# Fitting a two-helix minibinder to an S-adenosylmethionine decarboxylase proenzyme

The starting design is a 71-residue minibinder that lays two helices across the strands of its target, the S-adenosylmethionine decarboxylase proenzyme of Conexivisphaera calida.

Target sequence: MPQDVLRDKEFLRGLLLRAAEASGSTVVGDYFYKFENDMGVTGVVVVAESHLSIHTWPEYGYAAVDVFTCGTHTDPWRALEVLREELRPERVEVTEMTRGILEQLSLAE

Starting design: GLSKKMREEFLKAFREILEFIKNKRPEIFDAFAKSQYDYLGYLAGKGKITEEDAQELYKEMIKIYKEVKNN

The predicted pose of the binder on its target:
């Protein structure tokens, strides 16, 4: 994984927007917050009735993405494909935390 | 454990994003907040933060949630 992408708010914004689009979601808006001292980025992409969120921890080489979709025509696994292709993580852990409504993805560098 | 600065930045991000969602798409306000509480549980369960860190963050996030919701 390119070392500085986890600190790059604009790259992460574009990444999460592309992941949302790949899942078949309609983007309504987004908001990204970069932590002081390059400690990380937290952001959300709001889609029609749900969201995708990201938290990065560059010090530990972590990115955690939460993909929450509510439609029968959306596919959160397509969002995972985009994340894997663009972040190129060394390890990916996927945890399905709710009864098909919320999927939480954890990507390690 | 989480550093004091990391905790402060996480909570500030949470507040700013909640304010954004309340203004832009209030329908997902509760669902977003819940997903972030679940994220803390995930981190603690994986040992990325301590249970104490998670409980302290959760308490602060509830306060922020109520402040933003009632504003």
């Amino acid at each position: 994984m390119p070392q500085d992408v986890l600190r790059d708010k604009e790259f992460l914004r574009g990444l999460l927007l592309r992941a949302a689009e790949a899942s078949g979601s309609t983007v309504v808006g987004d908001y990204f917050y970069k932590f002081e001292n390059d400690m990380g980025v937290t952001g959300v992409v709001v889609v029609a009735e749900s969201h995708l969120s990201i938290h990065t921890w560059p010090e530990y080489g972590y990115a955690a993405v939460d993909v929450f979709t509510c439609g029968t025509h959306t596919d959160p696994w397509r969002a995972l494909e985009v994340l894997r292709e663009e972040l190129r993580p060394e390890r990916v852990e996927v945890t399905e935390m709710t009864r098909g409504i919320l999927e939480q993805l954890s990507l390690a560098e | 454990g989480l550093s004091k600065k990391m905790r402060e930045e996480f909570l500030k991000a949470f507040r700013e994003i909640l304010e954004f969602i309340k203004n832009k798409r209030p329908e997902i306000f509760d669902a977003f907040a819940k997903s972030q509480y679940d994220y803390l549980g995930y981190l603690a369960g994986k040992g990325k933060i301590t249970e104490e860190d998670a409980q302290e963050l959760y308490k602060e996030m509830i306060k922020i949630y109520k402040e933003v919701k009632n504003n």

Helix 1 runs along the target's Tyr31, Tyr33, Phe35 and Val44, while helix 2 passes over its His51 and His55. All structures and binding effects described here are computed, not measured. Each step mutates the running best and is compared with it.

## Polar and aromatic contacts of the two helices

Step 1. What does Gln36→Glu do in helix 2?

Result: The design ranks higher and becomes the running best. The glutamine hydrogen-bonds to the target's Ser53 and His55, whereas the glutamate keeps only the His55 bond. A carboxylate may be a better partner for that histidine, though the contacts alone do not explain the gain.

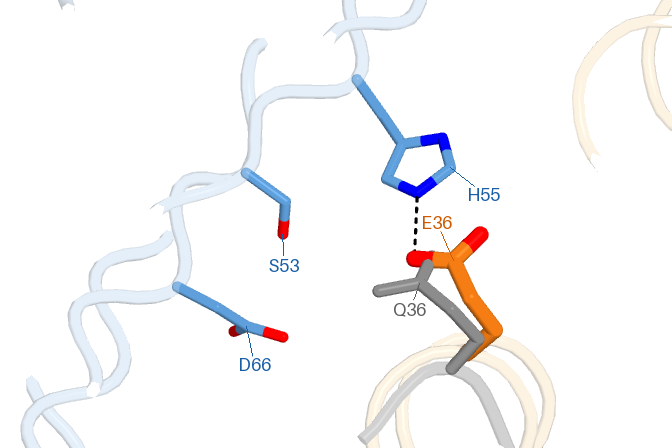
Gln36→Glu near target Ser53, His55 and Asp66, with the old side chain gray, the new one orange and the target's residues blue. The close-ups each come from a single predicted structure, whose polar contacts are dashed; the text follows the consensus of the predictions, so the two can differ.

Step 2. How does the binder take Lys5→Ile with Phe32→Leu?

Result: Predicted affinity is far lower. In helix 1, isoleucine cannot make the lysine's salt bridge to target Glu36. In helix 2, leucine still meets target His51 but no longer reaches Val44. Either loss could matter.

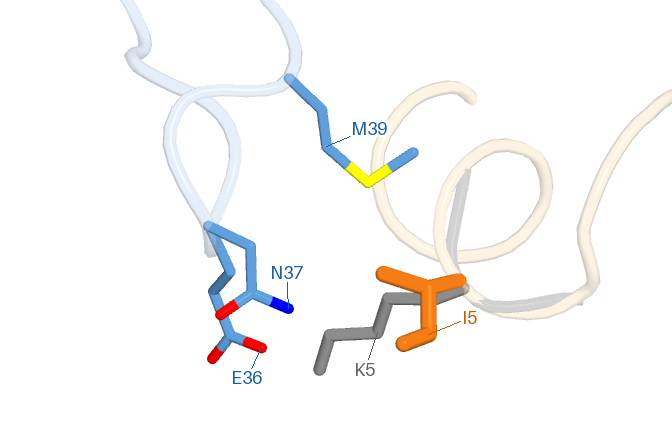
Lys5→Ile beside target Glu36, Asn37 and Met39.

## Helix 1 along the target's strands

Step 3. What follows from Glu16→Lys and Phe20→Asn?

Result: The design ranks far worse, and the model cannot place it reliably. Glu16 normally hydrogen-bonds to target Tyr31, and Phe20 covers the strand from Gly29 to Tyr31. Reversing a charge while removing an aromatic ring probably undermines this end of the helix.

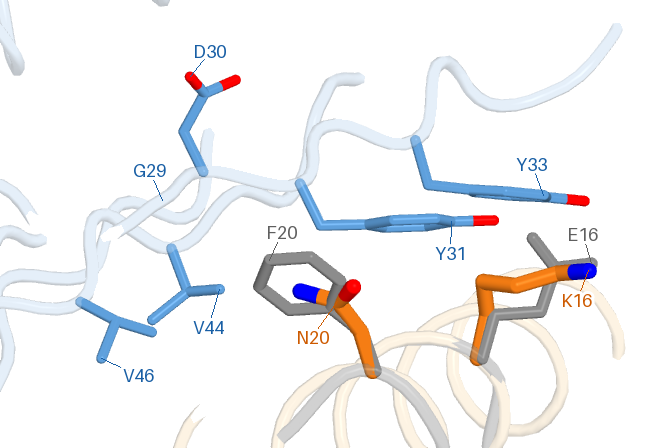
Phe20→Asn and Glu16→Lys, laid onto the earlier design's pose, near target Gly29, Asp30, Tyr31 and Tyr33.

Step 4. How do Ala13→Val and Lys46→Phe fare?

Result: The modelled interface deteriorates sharply. Valine adds target Phe35 to the alanine's neighbours, Tyr33 and Thr42, but nearby binder residues lose contacts, which may signal crowding. In helix 2, the phenylalanine lies against target Arg91 and Glu93, giving up the lysine's salt bridge to Glu93.

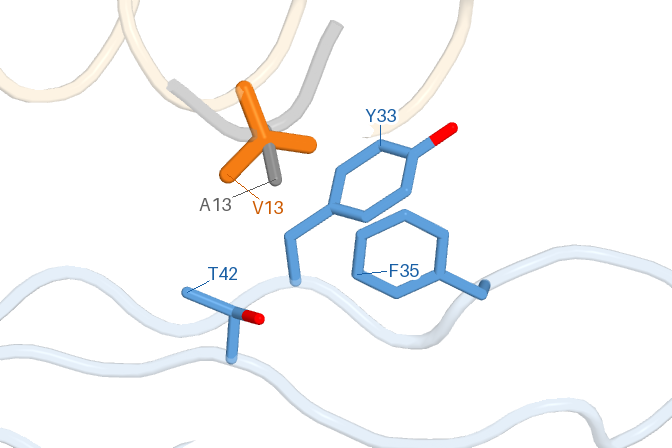
Ala13→Val among target Tyr33, Phe35 and Thr42.

Step 5. What about Met6→Gln, Glu16→Asp and Ala31→Glu together?

Result: This variant is much less likely to bind, by the model. Gln6 hydrogen-bonds to target Glu59 but abandons the methionine's contacts with Phe35 and Trp57. The shorter Asp16 holds target Tyr31 and loses Tyr33. Glu31, in helix 2, gains a hydrogen bond to target Ser50. The lost aromatic contacts may outweigh the new polar ones.

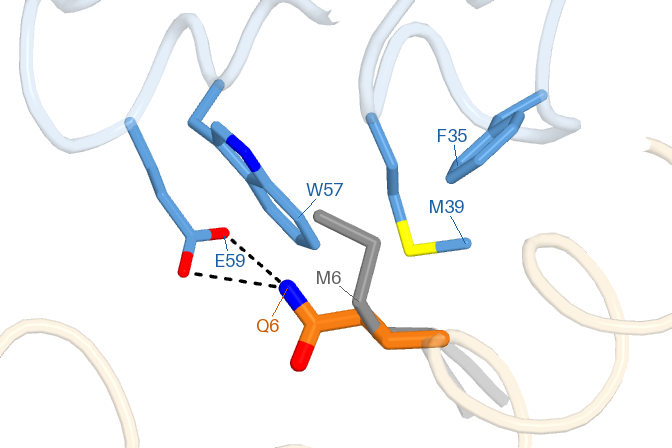
Met6→Gln near target Phe35, Met39, Trp57 and Glu59.

Step 6. Where do Ile17→Gln and Tyr39→Gly leave the design?

Result: It ranks far lower. Gln17 hydrogen-bonds to target Thr42, but puts an amide in the largely nonpolar spot that isoleucine fills beside Val44. Gly39 removes the ring resting against target His55 and Ala64, and glycine also tends to destabilize helices.

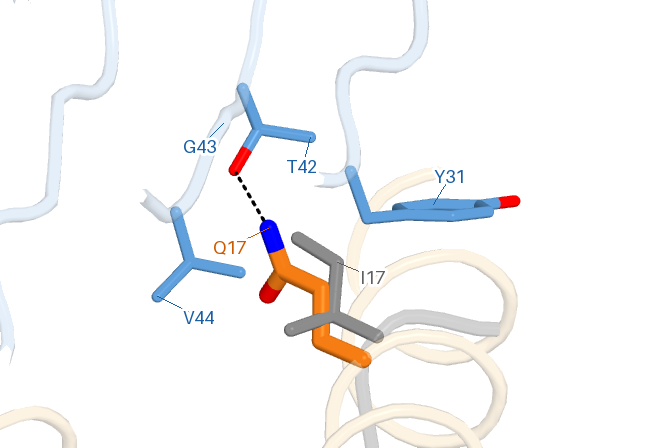
Ile17→Gln against target Tyr31, Thr42, Gly43 and Val44.

Step 7. What is the effect of Lys12→Arg, Ile17→Met and Lys34→Asp?

Result: Predicted affinity falls a long way. Arg12 stays against target Tyr33, Met17 keeps all of the isoleucine's partners, and binder position 34 has no lasting contact either way. Binder Glu9 loses its packing with target Tyr33 and Met39, but the mutated residues' own contacts offer no explanation.

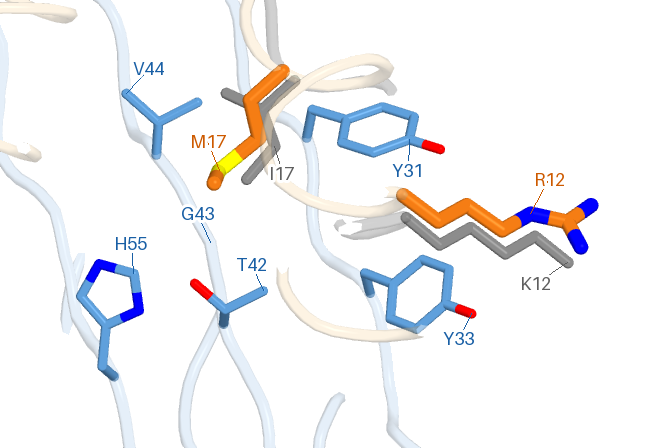
Ile17→Met and Lys12→Arg near target Tyr31, Tyr33, Thr42 and Val44.

## Charged and hydrophobic positions on both helices

Step 8. How does the design respond to Lys5→Glu, Glu16→Ile and Tyr42→Ile?

Result: It ranks much worse, with no dependable placement on the target. Glu5 would put a negative charge beside target Glu36, replacing a salt bridge. The isoleucines cannot make the hydrogen bonds from Glu16 to target Tyr31 or from Tyr42 to target Glu93 and Ser106. The separate effects are unknown.

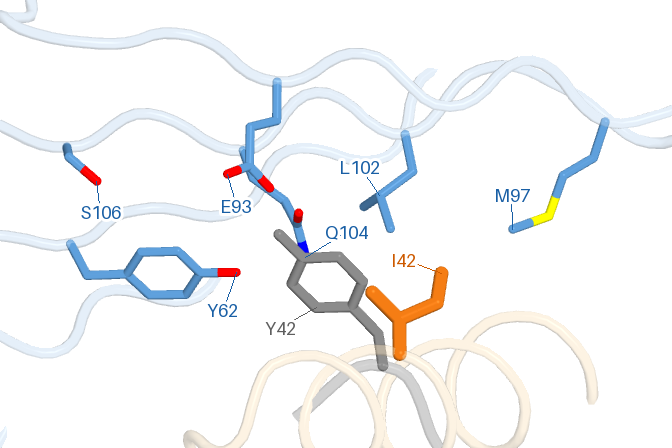
Tyr42→Ile near target Glu93, Gln104 and Ser106.

Step 9. What happens with Glu16→Trp and Phe32→Asn?

Result: Binding becomes far less likely, by the model, which settles on no convincing arrangement. Tryptophan brings bulk where glutamate fits against target Tyr31 and Tyr33. Asparagine is probably too small and polar to replace the ring between target Val44 and His51.

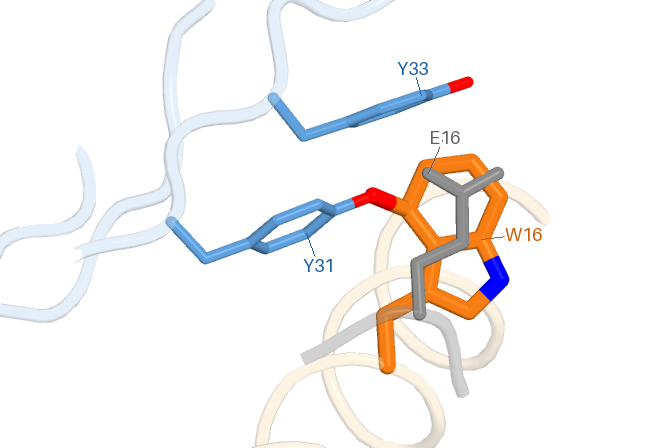
Glu16→Trp beside target Tyr31 and Tyr33.

Step 10. What does Glu9→Asp do on its own in helix 1?

Result: The design ranks far lower, and its position becomes uncertain. Glu9 hydrogen-bonds to target Tyr33 and the backbone of target Glu36 while lying along Phe35 and Met39. Aspartate has the same charge but is one carbon shorter, so reach appears to matter.

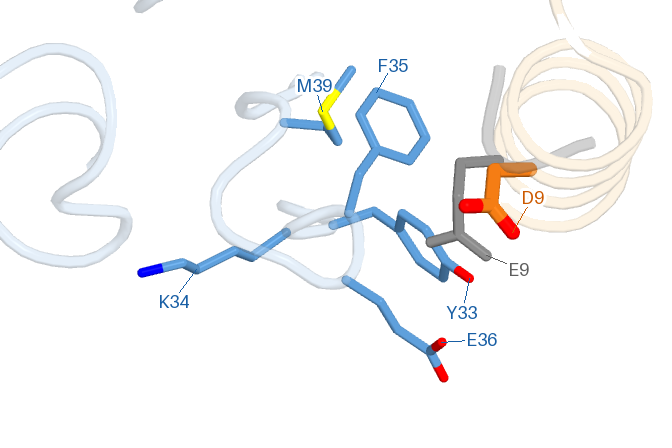
Glu9→Asp near target Tyr33, Phe35, Glu36 and Met39.

Step 11. How do Met6→Trp, Ser35→Val and Asp38→Leu turn out?

Result: The modelled interface deteriorates badly. Trp6 keeps the methionine's partners. In helix 2, Val35 loses the serine's hydrogen bond to target His51 and sits against the charged Asp66, while Leu38 trades a salt bridge with target Arg99 for contact with Met97. These polar sites may be poorly served by hydrophobic side chains.

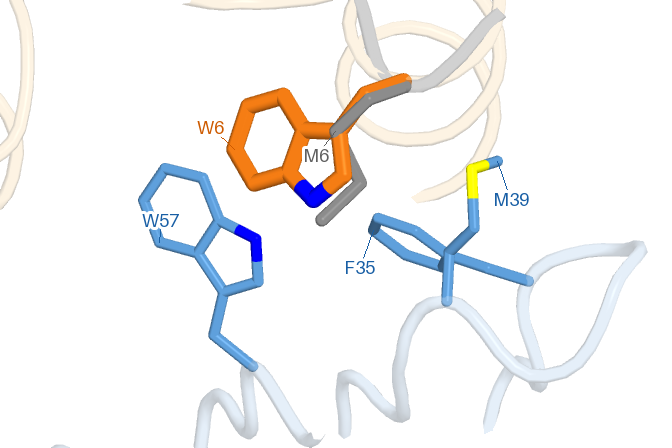
Met6→Trp among target Phe35, Met39 and Trp57.

Step 12. What comes of Glu9→Lys?

Result: Predicted affinity is much lower, and the model finds no trustworthy binding position. Lysine might seem suited to the nearby target Glu36, but it cannot accept hydrogen bonds as glutamate does. Together with the aspartate result, this suggests that the site needs an acceptor at the right distance.

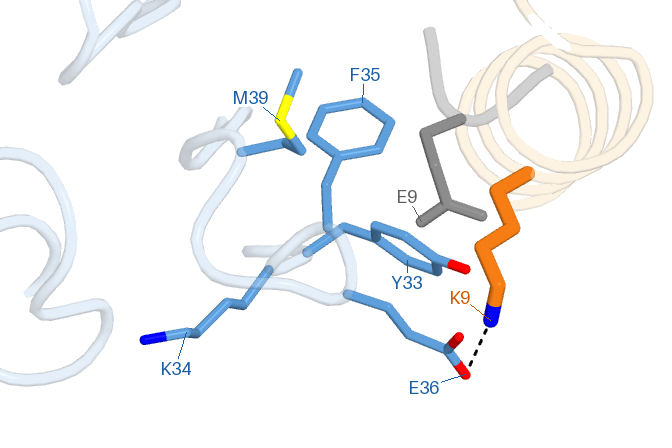
Glu9→Lys near target Tyr33, Phe35, Glu36 and Met39.

Step 13. What does Phe32→Gln do by itself?

Result: The design ranks far worse. Glutamine hydrogen-bonds to target His51 but loses the ring's packing against that residue and Val44, and several helix 1 contacts shift. A large nonpolar ring appears important here, consistent with the leucine and asparagine variants.

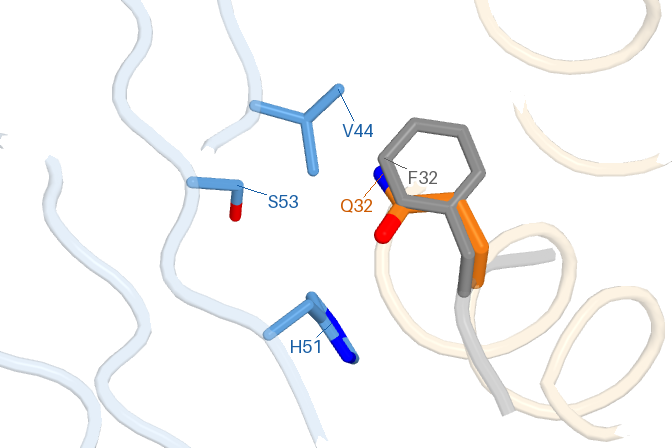
Phe32→Gln beside target Val44, His51 and Ser53.

## The loops, helix 2 and neighbouring helix 1 sites

Step 14. How do Arg25→Ala and Ile28→Val fare around the start of helix 2?

Result: The modelled interface improves, and both mutations join the running best. In the loop, Ala25 only grazes target Val46 and loses the arginine's hydrogen bond to the Ala48 backbone. Binder Val28 exchanges target Val46 for Glu49 while keeping Ser50 and His51. Elsewhere, binder Ala13 reaches target Phe35 and Tyr39 bonds to target Trp57. Smaller side chains may let the helices settle better, though neither mutation is tested alone.

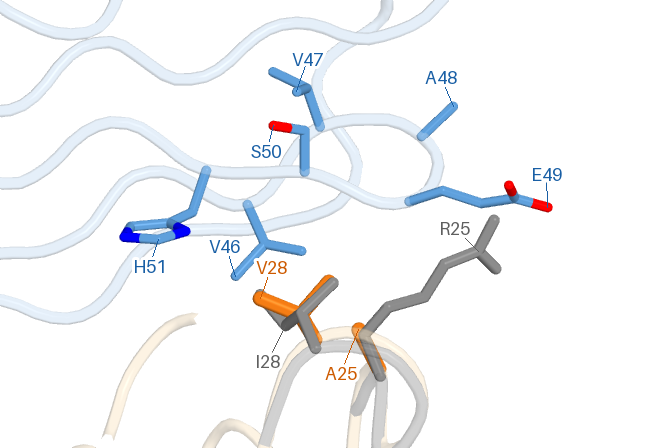
Ile28→Val and Arg25→Ala along the target segment from Val46 to His51.

Step 15. What does the binder's Glu36→Thr change?

Result: The design ranks lower. Threonine touches target His55 without hydrogen-bonding to it. Losing that bond seems to cost more than is gained by removing a negative charge near target Asp66.

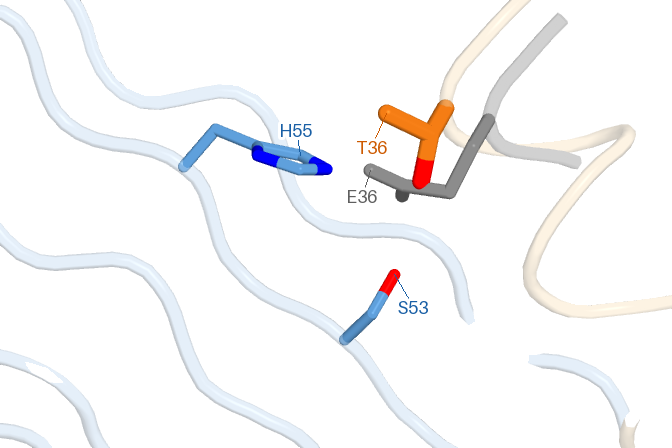
Glu36→Thr beside target Ser53 and His55.

Step 16. What follows when the binder takes Lys5→Arg and Glu36→Tyr?

Result: It is far less likely to bind, by the model. Arg5 preserves the salt bridge to target Glu36 but loses contact with Met39. Tyr36 leans against target Thr42 and His55 without the hydrogen bond, and its bulk may displace binder Phe10, which loses touch with His55.

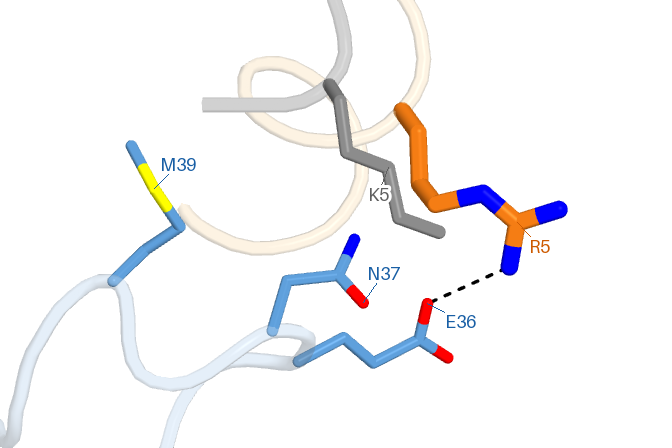
Lys5→Arg near target Glu36, Asn37 and Met39.

Step 17. What do Ala31→Glu, Tyr42→Glu and Lys48→Met do together?

Result: Predicted affinity is higher, and all three are carried into the running best. Where alanine makes only glancing contact, Glu31 hydrogen-bonds to target Ser50 and His51, including the His51 backbone, and lies against Phe68. Met48, in the loop after helix 2, extends the lysine's contact with target Tyr62 to Trp57 and Tyr60, an aromatic patch suited to methionine. Glu42 gives up the tyrosine's bond to target Glu93. No single mutation can take the credit, and Glu31 also appears in the much lower-ranked step 5.

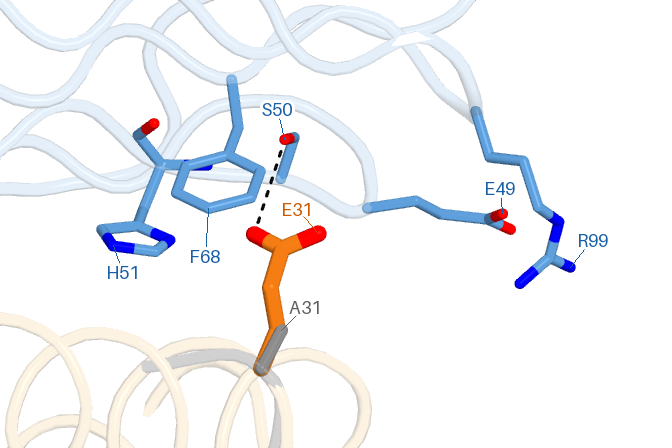
Ala31→Glu near target Ser50, His51 and Phe68.

Step 18. How does the binder respond to Glu16→Ile, Phe29→Arg and Glu36→Asp?

Result: The design ranks worse. Ile16 stays against target Tyr31 and Tyr33 but loses the hydrogen bond. Asp36 still bonds to target His55, and binder position 29 has no persistent contact before or after. Binder Phe32 loses target Val44 and Ser35 loses its bond to target His51, perhaps because the shorter aspartate shifts helix 2.

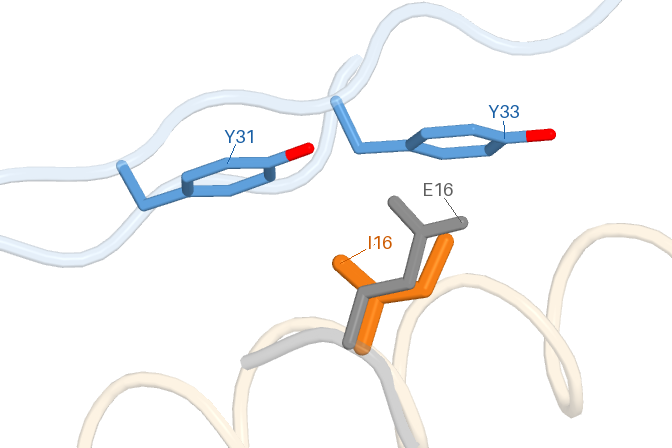
Glu16→Ile beside target Tyr31 and Tyr33.

Step 19. What is the effect of Ala13→Gly with Tyr39→Trp?

Result: The modelled interface deteriorates. Glycine gives up the alanine's contacts with target Phe35 and Thr42, scarcely reaches Tyr33, and may loosen helix 1. Trp39 still covers target His55 and Ala64, but its hydrogen bond goes to target Tyr62 instead of Trp57. The two effects cannot be separated.

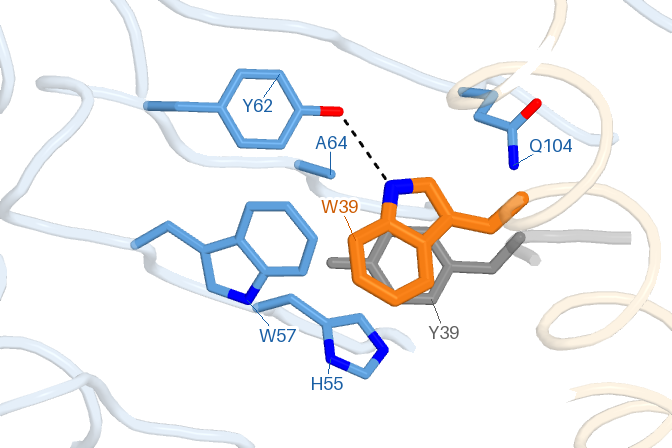
Tyr39→Trp near target His55, Trp57, Tyr62 and Ala64.

## The whole interface

The best design overall comes from step 17 and carries Arg25→Ala, Ile28→Val, Ala31→Glu, Gln36→Glu, Tyr42→Glu and Lys48→Met. It ranks far higher than the starting design, and its interface is predicted with confidence.

Final design: GLSKKMREEFLKAFREILEFIKNKAPEVFDEFAKSEYDYLGELAGKGMITEEDAQELYKEMIKIYKEVKNN

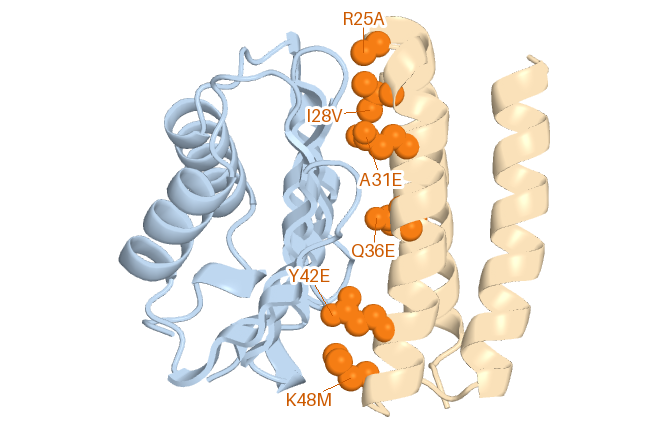
The final complex, with the target pale blue, the binder pale orange and the side chains that differ from the start as orange spheres.

What does this target want from a binder? The predictions most clearly favor three residues, each tested by single mutations: Glu9 reaching target Tyr33 and the Glu36 backbone, Phe32 against target Val44 and His51, and the binder's Glu36 hydrogen-bonding to target His55.

With less certainty, because the mutations come in groups, they favor keeping helix 1 as it starts. That means Lys5 for its salt bridge, Ala13 for a close fit, Glu16 at target Tyr31, and hydrophobic Met6, Ile17 and Phe20. Further along the binder they favor small residues at 25 and 28, polar Glu31 and Ser35 at target His51, Tyr39 over target His55, and Met48 on the aromatic patch around target Tyr62.

The predictions disfavor shortening or reversing the charge of Glu9 and replacing nonpolar anchors with polar side chains. Variants that put glycine in the helices or remove the salt bridges at binder positions 5, 38 or 46 also rank lower. An extra hydrogen bond, as with Gln32, need not make up for lost packing.